Editing a minibinder against a DUF4760 protein

The target, a DUF4760 domain-containing protein from Pseudomonadota: MIANFQPSLWSKPVLEIISAIGSLLAGSATCAGLWVAYTVHKNQKLLAQRQLIIPLWDYMSSLRKFDPLLPITGDAIKIVNTLELVAICCEGEMIDEKVILRTFTDQFINHYESIKSCPAIPGLNINGEKLLLENLSAVQFYRKLDNIRVNARRLTP

The starting binder, 70 residues long: SIITTIITIRTIGLIISNTAKLMVGEIDEFEAEENGGEDTEEKLIKIRMKMRILRKTIRINVKLLNRILN

Backbone model:
Amino acid sequence: MIANFQPSLWSKPVLEIISAIGSLLAGSATCAGLWVAYTVHKNQKLLAQRQLIIPLWDYMSSLRKFDPLLPITGDAIKIVNTLELVAICCEGEMIDEKVILRTFTDQFINHYESIKSCPAIPGLNINGEKLLLENLSAVQFYRKLDNIRVNARRLTP
Amino acid sequence: SIITTIITIRTIGLIISNTAKLMVGEIDEFEAEENGGEDTEEKLIKIRMKMRILRKTIRINVKLLNRILN
Repeated sequence: MIANFQPSLWSKPVLEIISAIGSLLAGSATCAGLWVAYTVHKNQKLLAQRQLIIPLWDYMSSLRKFDPLLPITGDAIKIVNTLELVAICCEGEMIDEKVILRTFTDQFINHYESIKSCPAIPGLNINGEKLLLENLSAVQFYRKLDNIRVNARRLTP
Repeated sequence: SIITTIITIRTIGLIISNTAKLMVGEIDEFEAEENGGEDTEEKLIKIRMKMRILRKTIRINVKLLNRILN
């Protein structure tokens, strides 16, 4: 029935065109808003991860070498707490384990084994192995790192 | 809202950062106790109890942050 004459052709086809444009703009704005929300979420995750990694690097690098034959209790506690902190951050998946594995594997293992080999920590009435067992995340992370180290040795030599 | 979510993420991040500093012993309190020696056993027990609280605080906040971000 488009053949009917109308004095004004502006009201109906113009309204339909404006409505179509408005729907396209609304749909486009909704998609853009979802993409922006996704981008903001992704960027906040990356920022949080970087804020955790940088201090962990400083903490691990500041640890003194522990002598299990001449144990200093403060150093032992600091080392074990730092290892547990690293392990908790990896357990929570806030830090990419591949970055930690490349950066800290040797340091983590060396400190862990130094504490583990200590026969008695002064003042605590426990040995180094029992002190480590109080830090379950560190123990679990060490097992993961040690398995990776053992498997790498099988492939290399 | 987006602003409320960002503030929450930042607050949790600050809690984790401050608790981590206490956990690794960056404060002078721990070094002073190592030099003291007097009543050392009681002080070490209190330190171990404090460390258990700090570990729990970090674990809870890291899990919470991971839930918000994922």

The binder lays two helices against a mostly helical site. Target L85 and I88 offer a greasy surface beside the acidic E84 and E91. Target H41, K45 and M94 meet the end of the binder's second helix, L124 and E134 lie near its beginning, and Y59 faces the first helix.

Every structure and every change in binding here comes from computation, not experiment. Each round edits the best binder so far, called the parent.

1. Is I9T/V24I predicted to bind less well than the parent? No, about as well. Binder position 9 only grazes target Q44 with either side chain, and isoleucine at 24 rests against target Y59 as valine does. With the same partners at both positions, the parent stays.

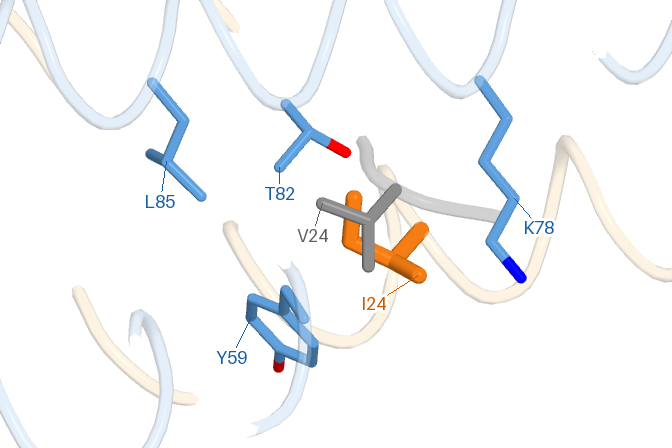
V24I beside target Y59, K78, T82 and L85, with the old side chain gray, the new one orange and target residues blue. The close-ups each come from a single predicted structure, whose polar contacts are dashed; the text goes by what most predictions agree on, which may be fewer bonds.

2. Does R48M/L69I make the binder less sticky in the model? No, equally sticky. Methionine gives up arginine's salt bridge to target E134 but adds greasy contact with target I77 and L131, while isoleucine at 69 loses target Q44 and M94. Gains and losses may cancel, and neither edit is kept.

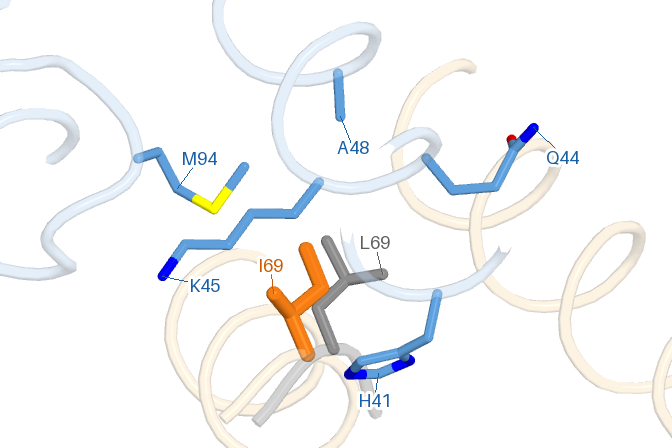
L69I with target H41, Q44, K45, A48 and M94.

3. Does E34M/R48A show enhanced predicted affinity? No, it is greatly diminished, with no reliable placement on the target, and the pair is dropped. Binder E34 has no steady partner, whereas R48 touches target L124 and pairs with E134. Alanine may be too short to compensate as methionine perhaps does, though E34M could also contribute.

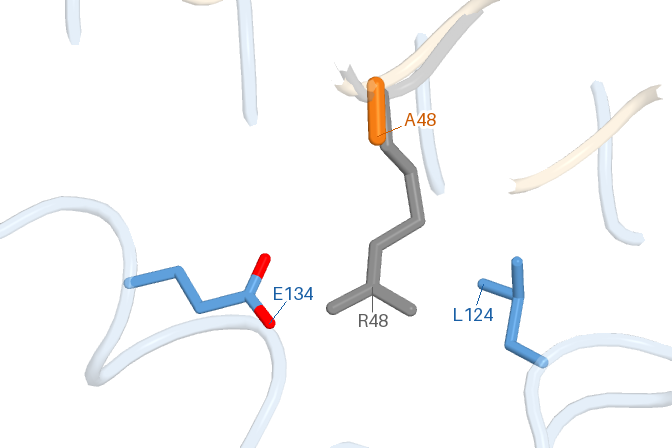
R48A overlaid on the parent's pose, near target L124 and E134.

4. Is E34Q/I58L likely to harm binding? No, it is predicted to help, and this becomes the parent. Binder position 34 still has no steady partner, and leucine at 58 covers target L85 and I88 just as isoleucine does. Leucine generally suits helices better, but the contacts don't explain the gain.

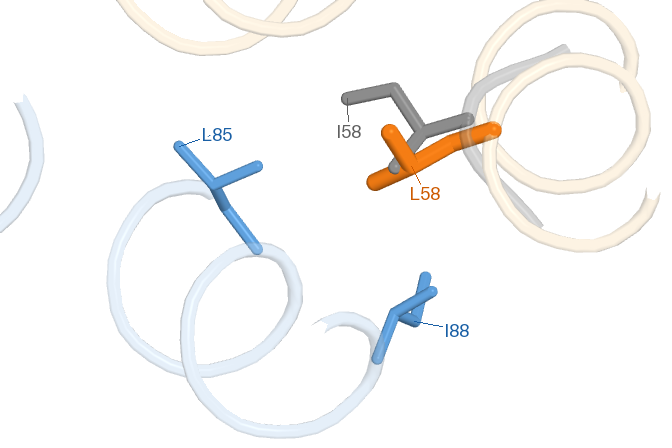
I58L against target L85 and I88.

5. Is G13V likely to gain or lose affinity? It is predicted to gain, and is carried forward. Glycine makes no lasting contact, while valine reaches target A48 and Q51, probably filling empty space along the first helix. Nearby, binder R10 picks up a hydrogen bond to target Q44.

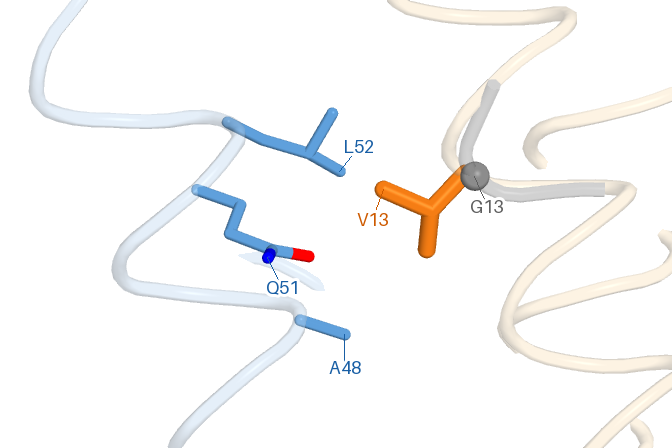
G13V facing target A48, Q51 and L52.

6. Is S17K/V24Y/L69F harmful or helpful to the modelled complex? Harmful, so the parent stands. All three reach further: binder K17 to target Q51, Y24 to target S62 and K78, and F69 to target Q44, A48 and M94. Elsewhere, binder R10 loses its bond to target Q44, and binder E31 approaches the like-charged target D75. Those shifts may outweigh the added contact.

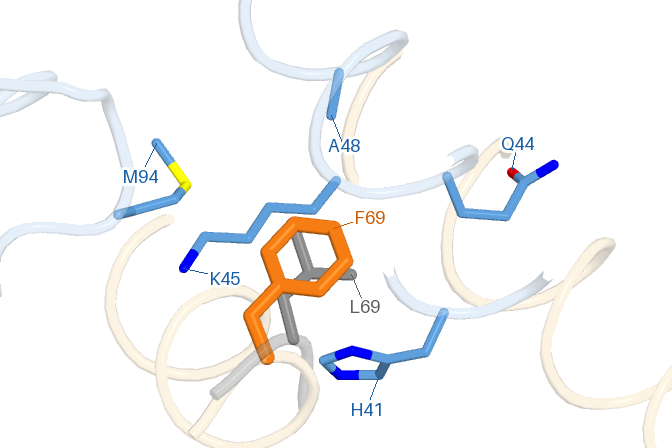
L69F among target H41, Q44, K45, A48 and M94.

7. Is V24Y/I27V/L69F predicted to bind less well? No, about the same, and it is set aside. Tyrosine adds contact with target K78 as the shortened residue 27 lets go of it. Phenylalanine spreads over more of the target helix from H41 to A48, but binder N70 loses its hydrogen bond to target K45, so the trade may be even.

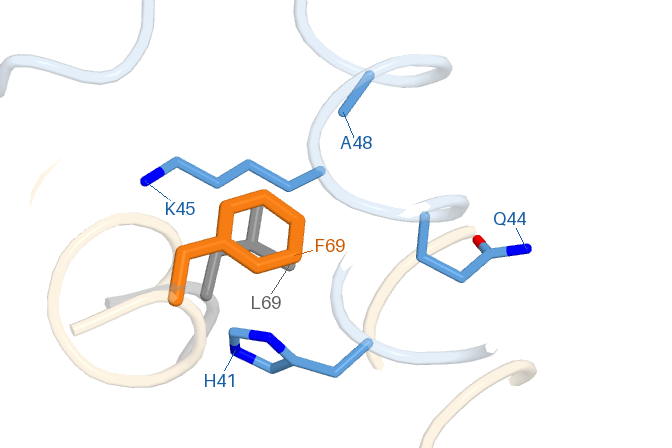
L69F alongside target H41, Q44, K45 and A48.

8. Does V24S leave the binder less sticky? Yes, the prediction is weaker, and valine stays. Serine still touches target Y59, but a small polar side chain probably covers an aromatic ring less well than valine does. Binder M23 also loses its backbone hydrogen bond to target N81.

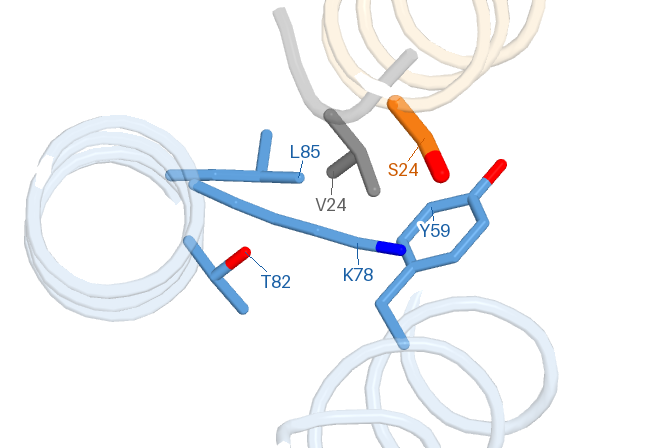
V24S near target Y59, K78, T82 and L85.

9. Does L58W/R59M enhance computed affinity? No, it falls sharply, and both edits are discarded. Tryptophan extends to target L56 and C89, though its bulk may displace binder A20, which leaves target L85. Methionine keeps contact with target I88 but cannot replace arginine's salt bridges to target E84 and E91 or its hydrogen bond to S137.

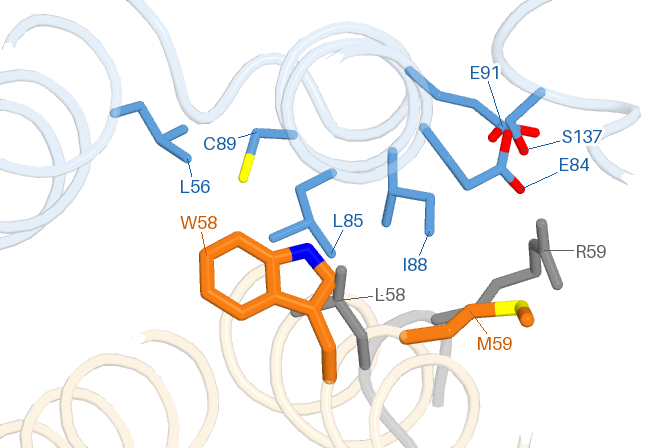
L58W/R59M with target L56, E84, L85, I88, C89, E91 and S137.

10. Is R10V/R59K likely to be harmful? Yes, predicted binding is far worse, so the parent is unchanged. Valine at 10 loses the hydrogen bonds to target Q44 and Q51. Lysine at 59 keeps the positive charge yet misses target E84, E91 and S137. That suggests arginine's broad, forked tip matters, although the two edits' effects can't be separated.

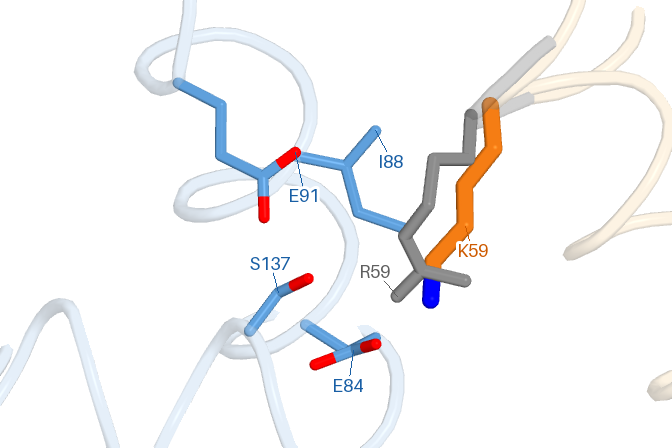
R59K near target E84, I88, E91 and S137.

11. Should L44I/L58D/N66Y gain or lose affinity? It is predicted to lose heavily, leaves the pose uncertain, and goes no further. In the parent, binder L44 meets target G123 and L124, and binder N66 meets target M94. The likeliest culprit is aspartate at 58, which would bury a charge against target L85 and I88, but it is not tested alone.

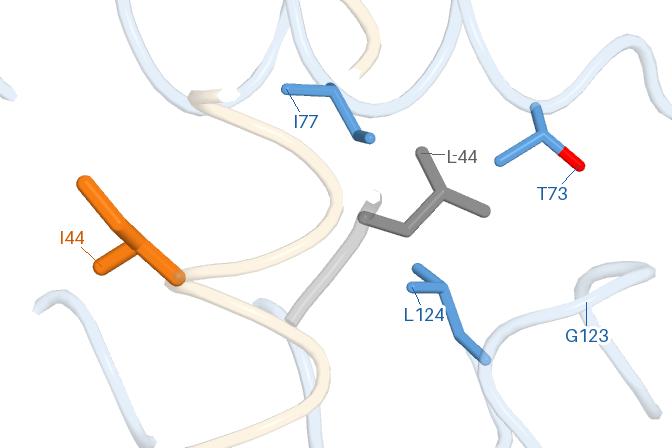
L44I superimposed on the parent's pose, by target T73, I77, G123 and L124.

12. Does E26A/I27V/L69F harm or help the predicted complex? It helps, giving a new parent. Phenylalanine lies across target H41, Q44, K45, A48 and M94, where leucine leans only on K45 and makes a backbone bond to H41. Valine at 27 retains target G74 and I77. Position 26 has no steady partner, so contacts don't explain why these two edits fare better with E26A than with round 7's V24Y.

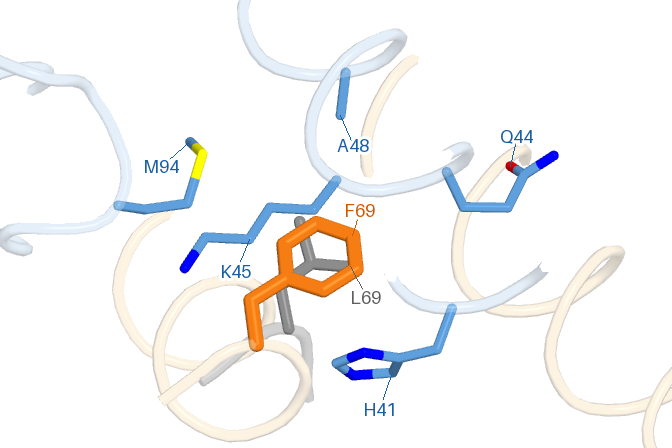
L69F set against target H41, Q44, K45, A48 and M94.

13. Is S17K/V24Y/L44Y expected to bind less well? No, better, and all three edits are kept. Binder K17 only brushes the target, but Y24 reaches beyond target Y59 to K78 and T82. Binder Y44 adds target I77 and L131 to leucine's contact with L124, and its hydroxyl can bond to target E134. Since S17K and V24Y also appear in round 6, the difference may lie in L44Y or the changed parent.

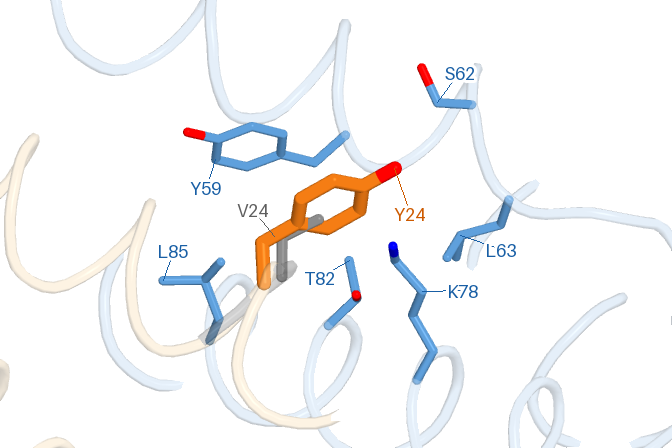
V24Y among target Y59, S62, L63, K78, T82 and L85.

14. Does Y24N/M51N make the modelled binder less sticky? Yes, much less, and it is dropped. Asparagine at 24 keeps target Y59 but loses K78 and T82. At 51, a hydrogen bond to target N81 replaces methionine's packing, while binder Y44 slips from target L131 and E134. The new bond apparently cannot repay the lost surface.

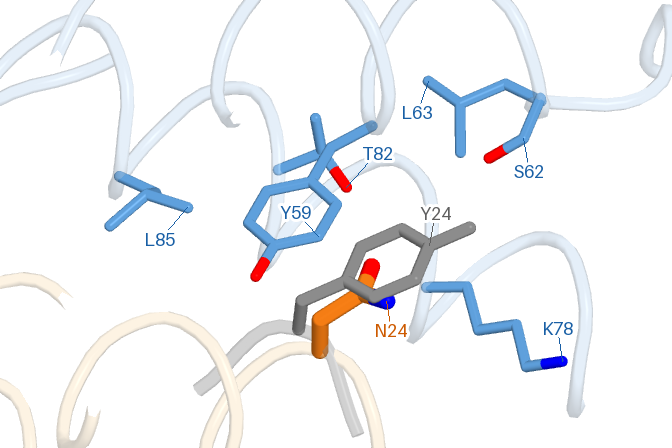
Y24N with target Y59, S62, L63, K78, T82 and L85.

15. Does Y24K enhance predicted affinity? No, it diminishes it, so tyrosine stays. Lysine still lies along target Y59, but gives up T82 and brings a positive charge close to target K78. Repulsion and poorer packing plausibly both contribute.

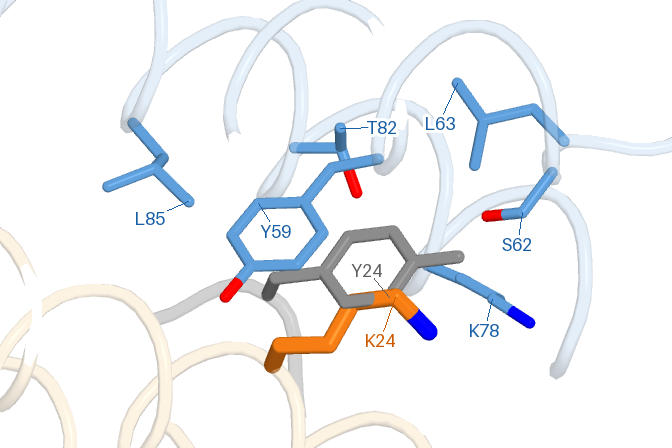
Y24K beside target Y59, K78 and T82.

16. Is Y24R/N35Y/G36V likely to harm binding? Yes, it is predicted to, and the parent holds. Arginine finds a hydrogen bond to target S62 but, like lysine, loses T82 and puts its charge near K78. In the binder's loop, Y35 has no stable partner, and V36 settles against target P122 and G123 without rescuing the variant.

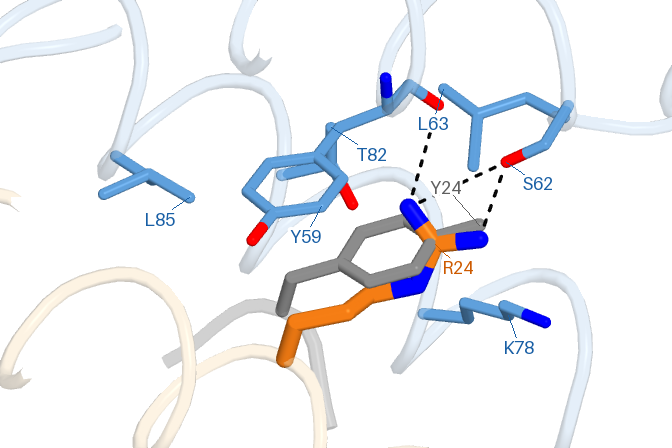
Y24R near target Y59, S62, K78 and T82.

17. Is A20E/L65K/F69A likely to gain or lose affinity? The prediction is a large loss with no dependable pose, and it is not kept. The edits put charges where binder A20 meets target L85 and binder L65 meets target M94, and remove the ring at 69. Each could damage a hydrophobic contact, so none takes the blame alone.

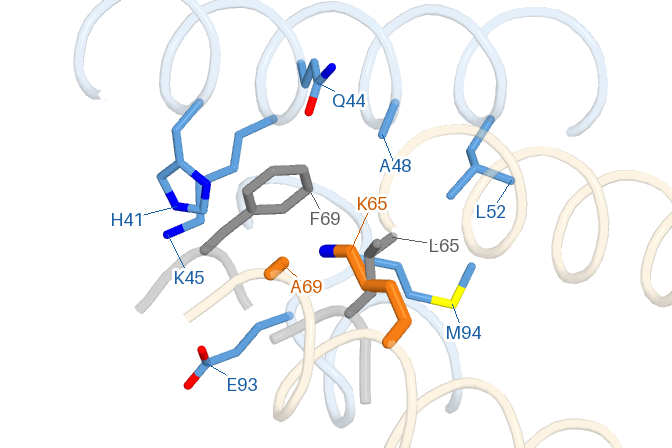
F69A and L65K by target H41, Q44, K45, A48, L52, E93 and M94.

The best design is round 13's, carrying G13V/S17K/V24Y/E26A/I27V/E34Q/L44Y/I58L/L69F. Its interface is modelled confidently, and it is predicted to bind far better than the start.

Its sequence: SIITTIITIRTIVLIIKNTAKLMYGAVDEFEAEQNGGEDTEEKYIKIRMKMRILRKTLRINVKLLNRIFN

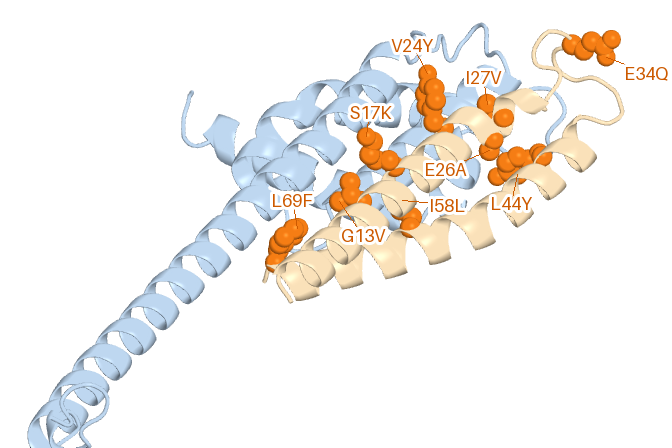
The final complex, with the target pale blue, the binder pale orange and side chains that differ from the start as orange spheres.

So what does this target want? The predictions favor a hydrophobic center, with binder A20, M23 and L58 over target L85, and L65 against target M94. They favor valine at binder position 13, facing target A48 and Q51, and an uncharged, hydrophobic side chain at 24, beside target Y59. The best design also has rings at both ends of its second helix, Y44 by target I77, L124 and L131 and F69 by target H41 and M94, though neither is tested alone.

Around that center, the predictions favor keeping the binder's arginines: R59 for target E91 and S137, R10 for target Q51, and R48 for target E134, where methionine also seems tolerable. They argue against small polar or positive residues at binder position 24. More tentatively, since these edits come in groups, they argue against charges at 20, 58 or 65, tryptophan at 58, and cutting 48 or 69 back to alanine.